The target is a PTS EIIA type-1 domain-containing protein from Gammaproteobacteria.

Target sequence: MFSPFSLLHWHTSLDPQLKLRIRSPVDAFSHNRMASPEPLMASGLSGDGLWLELRGTTLYSPFTALFSRSNHTGQHLQFIHSSGLKLVLDFPLYCRDKHGVGFHWLVSEQAQVQAGQALLHYDKALLSKPGLSFGLFLRIAPHSKIQSIHCRAGYHQALQDDLLAIQLVSA

Starting minibinder sequence: MRYYIRRMIELIRFHANNAELIMRVLGGLGDDDEARYLASLVIENFIFHAKRLIRLAKEALERERRR

This is the structural model for those sequences.
Amino acid sequence: MFSPFSLLHWHTSLDPQLKLRIRSPVDAFSHNRMASPEPLMASGLSGDGLWLELRGTTLYSPFTALFSRSNHTGQHLQFIHSSGLKLVLDFPLYCRDKHGVGFHWLVSEQAQVQAGQALLHYDKALLSKPGLSFGLFLRIAPHSKIQSIHCRAGYHQALQDDLLAIQLVSA
Amino acid sequence: MRYYIRRMIELIRFHANNAELIMRVLGGLGDDDEARYLASLVIENFIFHAKRLIRLAKEALERERRR
């Protein structure tokens, strides 16, 4: 199901002239949002984002940020850069059935975090649900200055590969 | 201007055509923090795209006025 209003564009490699880059916070395969097992994510109703099919065991901060998370219903992560850029990561709703078990946090619910800092060890085997992809939905919070978001398809090593490049509106 | 009106209608239709899906997901969660979070995302996404279309329409009218 494809929203006709997406700002996301998919590429095999990112245009080097786009200088605003975000590295992958996780070892993952990047997919179009339609690969998400969550209907609101897949449809595009809950935001213009992408699905990260998780590998590995650890989530890192992709940049120095004010970090926050919800710990009572689902695992919803927010990273606010000093520029005002906000990155949001949402684990699937089915992970809430574990009541936090399988998420081993290395930082408090709100913390100043540094680029490359390990924040979370997640237990894929415990958190996975049979027949459903295990991953997280990644989006850049809506902002009037963002013209387009450019995603590299394929596998990403955490912190090593640029996942996104952001094109800002011209002055 | 006709283009941006059509795009706004498409935005409204996208949400209307998915009303049952929205109700099913949010209704299954009851009145809890998760339902509020997901509802806020749906509302924020709609508002963002509506505002974007209004801005683009204003820019197009400004270019026409300069001709």

All structures and binding outcomes here are computed predictions, with no measured affinities behind them.

## Design 1: position 49

Does H to F at position 49, in the binder's second helix, undermine what the starting design does well?

Prediction: No, it builds on it and becomes the running best. H49 touches target F5 and hydrogen-bonds to its backbone. F49 gives up that bond but reaches target F5, S6, L7 and D48, suggesting that broad packing matters more here.

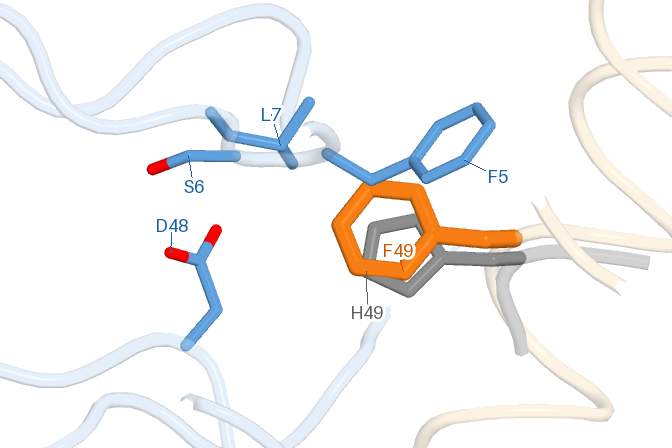
H to F at position 49 beside target F5, S6, L7 and D48, with the old side chain gray, the new one orange and target residues blue. Throughout, dashed lines are the polar contacts of just the one model drawn; only those that persist from model to model count as bonds in the text.

## Design 2: position 48

Does F to M at neighboring position 48 weaken or strengthen the binder's grip?

Prediction: It weakens it greatly. F48 lies against target L7, P142 and H143, whereas M48 keeps only P142. A flexible chain seems a poor replacement for the flat ring.

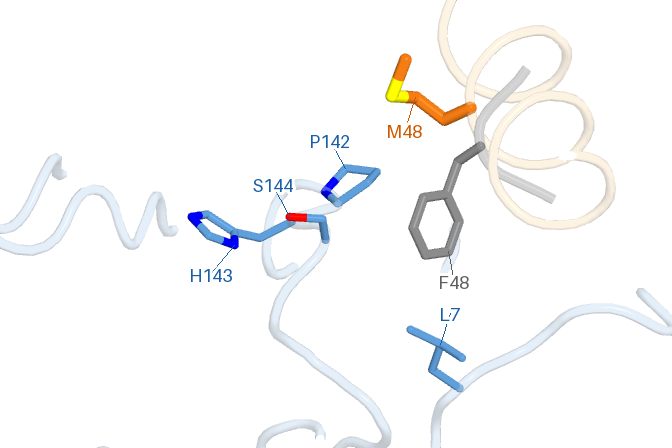
F to M at position 48, with target L7, P142, H143 and S144.

## Design 3: position 44

Is E to T at position 44, in the second helix, likely to gain or lose affinity?

Prediction: It is likely to lose a great deal. E44 touches target P142, but with T44 the binder has no reliably modelled placement, so contacts cannot explain the loss.

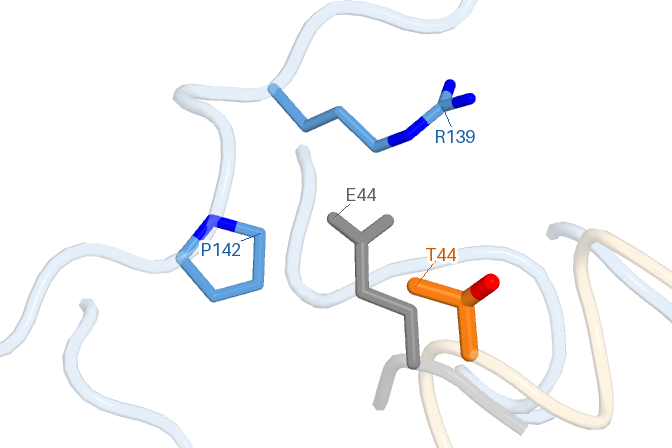
E to T at position 44, with target R139 and P142.

## Design 4: position 14

Does F to N at position 14, in the first helix, disrupt association with the target?

Prediction: Yes, severely. F14 covers target M1, F2, S3, P4 and L45, while N14 reaches only P4. The small polar amide probably leaves this largely hydrophobic patch uncovered.

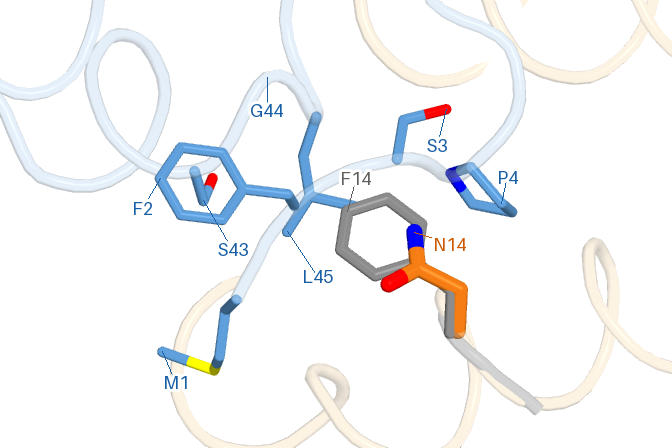
F to N at position 14, with target M1 through P4 and S43 through L45.

## Design 5: position 52

Does R to Q at position 52, in the second helix, undermine the running best?

Prediction: Yes, it does. R52 rests on target L7, while Q52 meets target S144 instead, and binder F49 loses target S6 and D48. Arginine's longer chain may help hold this end of the interface together.

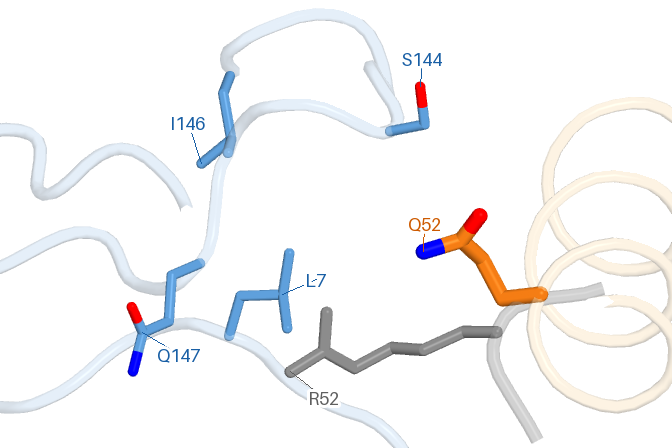
R to Q at position 52, with target L7, S144, I146 and Q147.

## Design 6: position 38

Does L to Q at position 38, in the second helix, loosen or tighten the grip?

Prediction: It tightens it, and this design becomes the running best, carrying F49 and Q38. L38 touches target L40, whereas Q38 touches target L93. No new hydrogen bond appears, and the exchange of partners does not readily explain the gain.

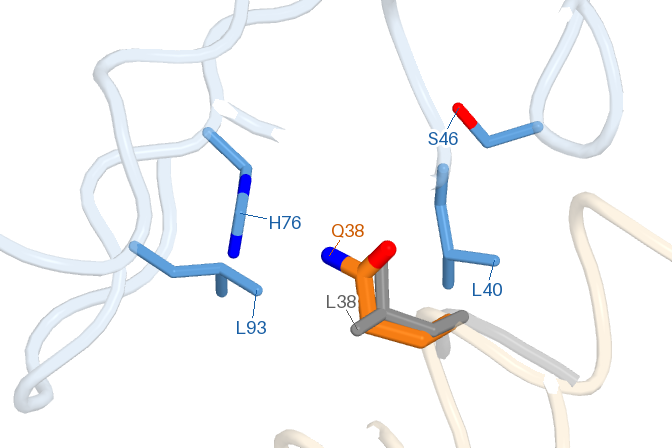
L to Q at position 38, with target L40, S46, H76 and L93.

## Design 7: position 49

Is affinity likely to rise or fall with F to L at position 49?

Prediction: It is likely to fall. L49 keeps target F5 but loses S6, L7 and D48, and binder L53 also leaves target F5. Hydrophobicity alone appears insufficient without the ring's reach.

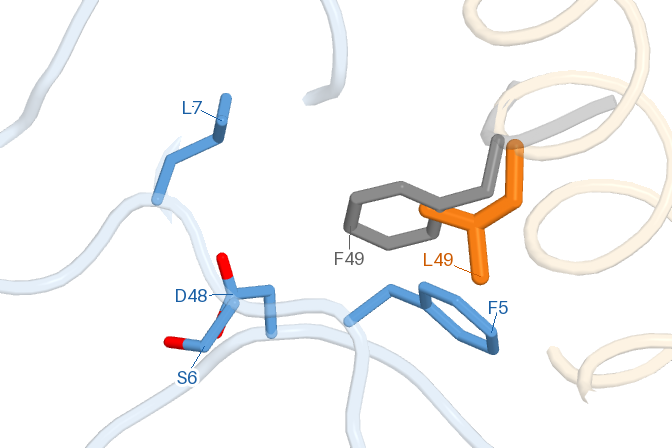
F to L at position 49, with target F5, S6, L7 and D48.

## Design 8: position 41

Does L to Y at position 41, in the second helix, disrupt association?

Prediction: Yes, it does. Y41 keeps leucine's contacts with target S46 and R139 and adds hydrogen bonds to target H76 and D90. However, binder Y37 loses its bonds to target D90 and R139, so the new tyrosine seems to compete with a well-placed neighbor.

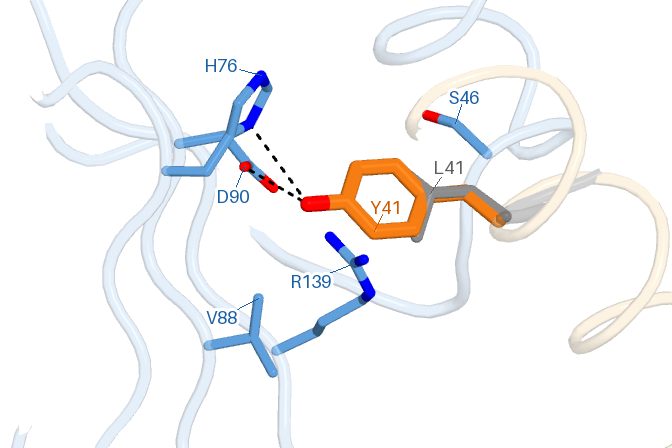
L to Y at position 41, with target S46, H76, V88, D90 and R139.

## Design 9: position 11

Does L to Q at position 11, in the first helix, undercut the running best?

Prediction: Yes, it sets it back. Both side chains touch target F5, so the contacts do not explain the difference. Leucine may simply be the better nonpolar partner for that ring.

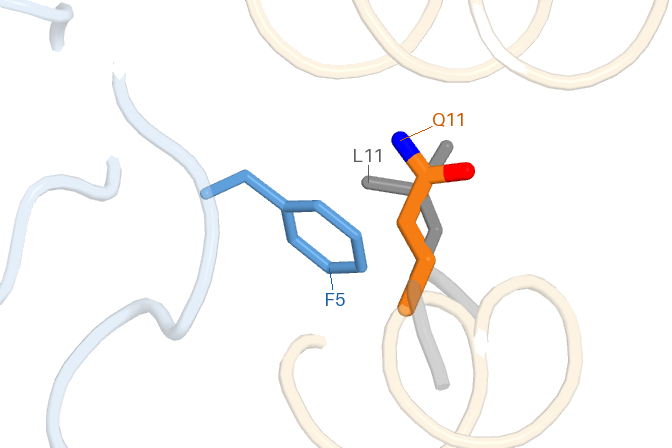
L to Q at position 11, with target F5.

## Design 10: position 48

Does F to I at position 48 weaken or strengthen the hold on the target?

Prediction: It weakens it sharply. Like methionine, isoleucine retains target P142 but misses L7 and H143. Its compact, branched shape apparently cannot span this site.

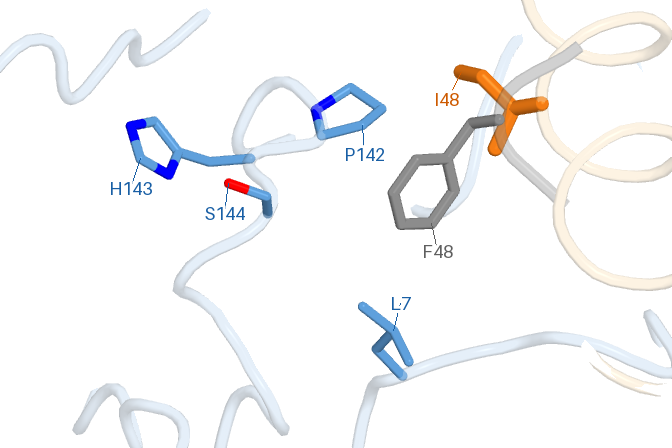
F to I at position 48, with target L7, P142, H143 and S144.

## Design 11: position 41

Is L to T at position 41 likely to gain or lose affinity?

Prediction: Likely neither; affinity probably holds, and the running best keeps L41. T41 retains target S46 and loses R139, while binder Y37 keeps its bonds. The site seems to tolerate a smaller residue better than a bulkier one.

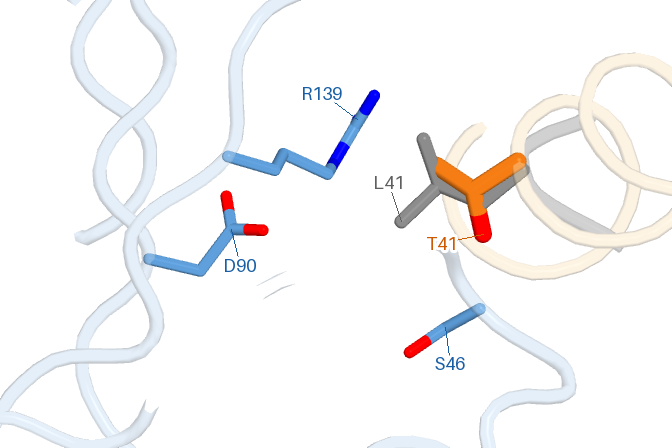
L to T at position 41, with target S46, D90 and R139.

## Design 12: position 31

Does D to Q at position 31, in the loop between the helices, disrupt association?

Prediction: No, association is essentially unaffected, and D31 stays. Neither residue makes lasting contact with the target, which probably explains why removing the charge matters little.

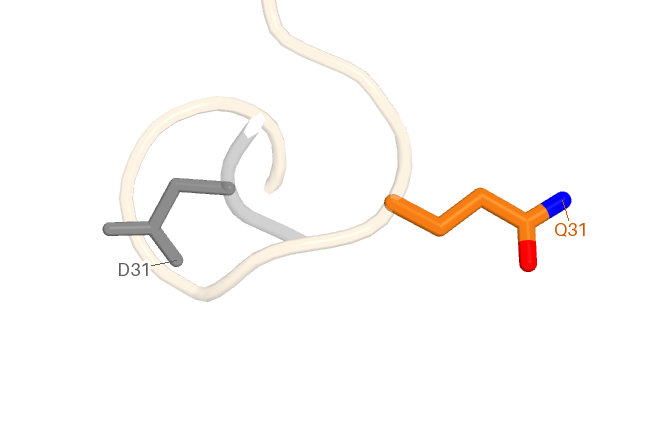
D to Q at position 31, with the old binder overlaid on the new pose and no target residue near enough to draw.

## Design 13: position 18

Does N to A at position 18, in the first helix, undermine the running best?

Prediction: No, it keeps pace, though N18 is retained. A18 still touches target L45 and adds M1, while binder H15 loses L45 and binder N17 loses M1. These changes may roughly cancel.

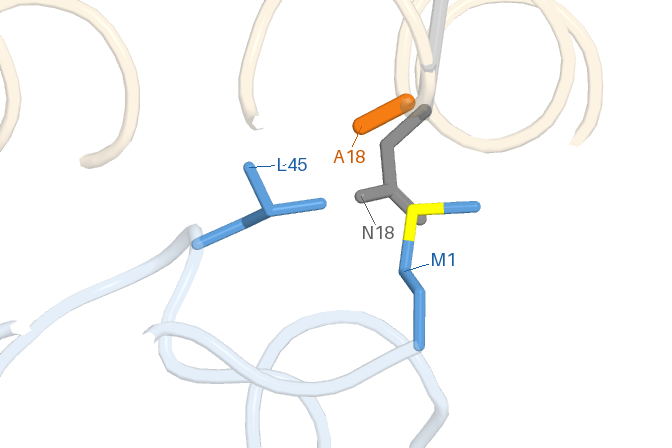
N to A at position 18, with target M1 and L45.

## Design 14: position 34

Does E to Y at position 34, in the second helix, loosen or tighten the grip?

Prediction: It loosens it greatly. E34 hydrogen-bonds to target H76 and touches target L93 and R96. Y34 keeps L93 but loses the others, bonding to target E38 instead. An acidic group probably suits the histidine and positively charged arginine better.

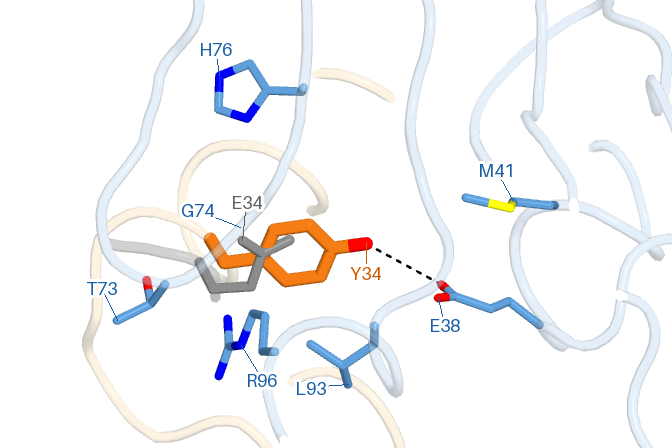
E to Y at position 34, with target residues including E38, H76, L93 and R96.

## Design 15: position 49

Is F to R at position 49 likely to raise or lower affinity?

Prediction: It is likely to lower it. R49 keeps target F5 and bonds to the backbone of target G44, but loses S6, L7 and D48. As with histidine, a backbone bond seems not to match phenylalanine's wider packing.

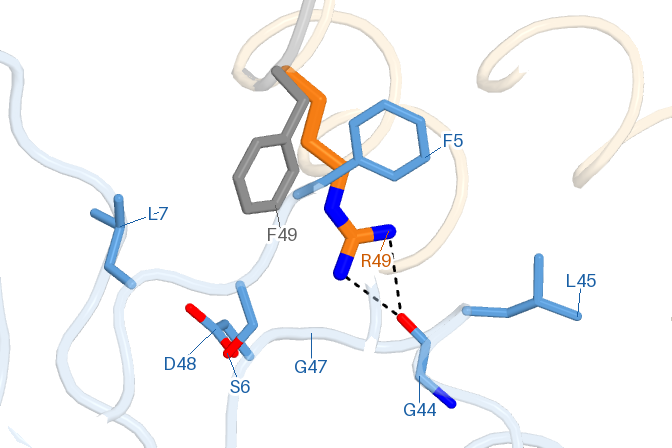
F to R at position 49, with target residues including F5, S6, L7, G44 and D48.

## Design 16: position 48

Does F to Q at position 48 interfere with association?

Prediction: Yes, severely. Q48 also keeps only target P142. Polar and nonpolar replacements alike lose target L7 and H143, which points to the ring's size and shape as the requirement.

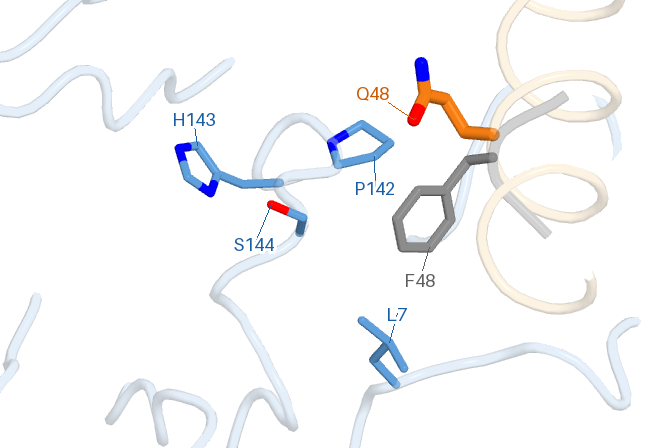
F to Q at position 48, with target L7, P142, H143 and S144.

## Design 17: position 29

Does L to A at position 29, in the connecting loop, undermine the running best?

Prediction: Yes, by a wide margin. L29 reaches target L93, while A29 has no lasting target contact. Binder Q38 also loses L93, and binder Y37 loses its bond to target R139, suggesting that the leucine steadies nearby contacts.

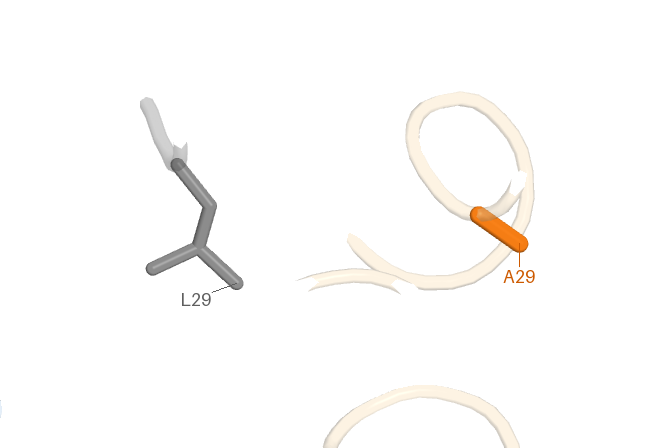
L to A at position 29, with the old binder overlaid on the new pose and no target residue near enough to draw.

## The overall best

Design 6 is the overall best, combining H to F at position 49 with L to Q at position 38. It is predicted to bind far better than the start, with a confidently modelled interface.

Final sequence: MRYYIRRMIELIRFHANNAELIMRVLGGLGDDDEARYQASLVIENFIFFAKRLIRLAKEALERERRR

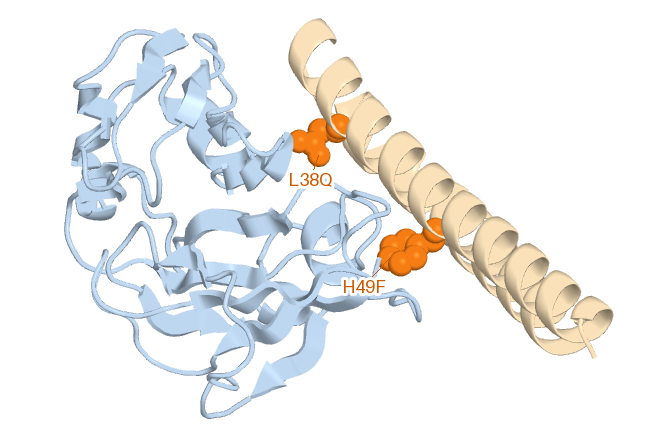
The final complex, with the target pale blue, the binder pale orange and the substituted side chains as orange spheres.

## What this target wants

The predictions favor broad aromatic packing around the target's N-terminal stretch: binder F14 over target M1 through P4 and L45, F49 along F5 through L7 and D48, and F48 between L7, P142 and H143. Binder L11 and R52 support this region with a nonpolar side chain and a long one.

Elsewhere, they favor binder L29 and Q38 against target L93, acidic E34 by target H76 and R96, and room for binder Y37 to bond with target D90 and R139. Glutamate is preferred to threonine at binder position 44, for unclear reasons. Positions 18, 31 and 41 tolerate alanine, glutamine and threonine respectively.

The modelled results argue against replacing the phenylalanines, shortening L29, crowding position 41, or gaining a hydrogen bond at the cost of established contacts.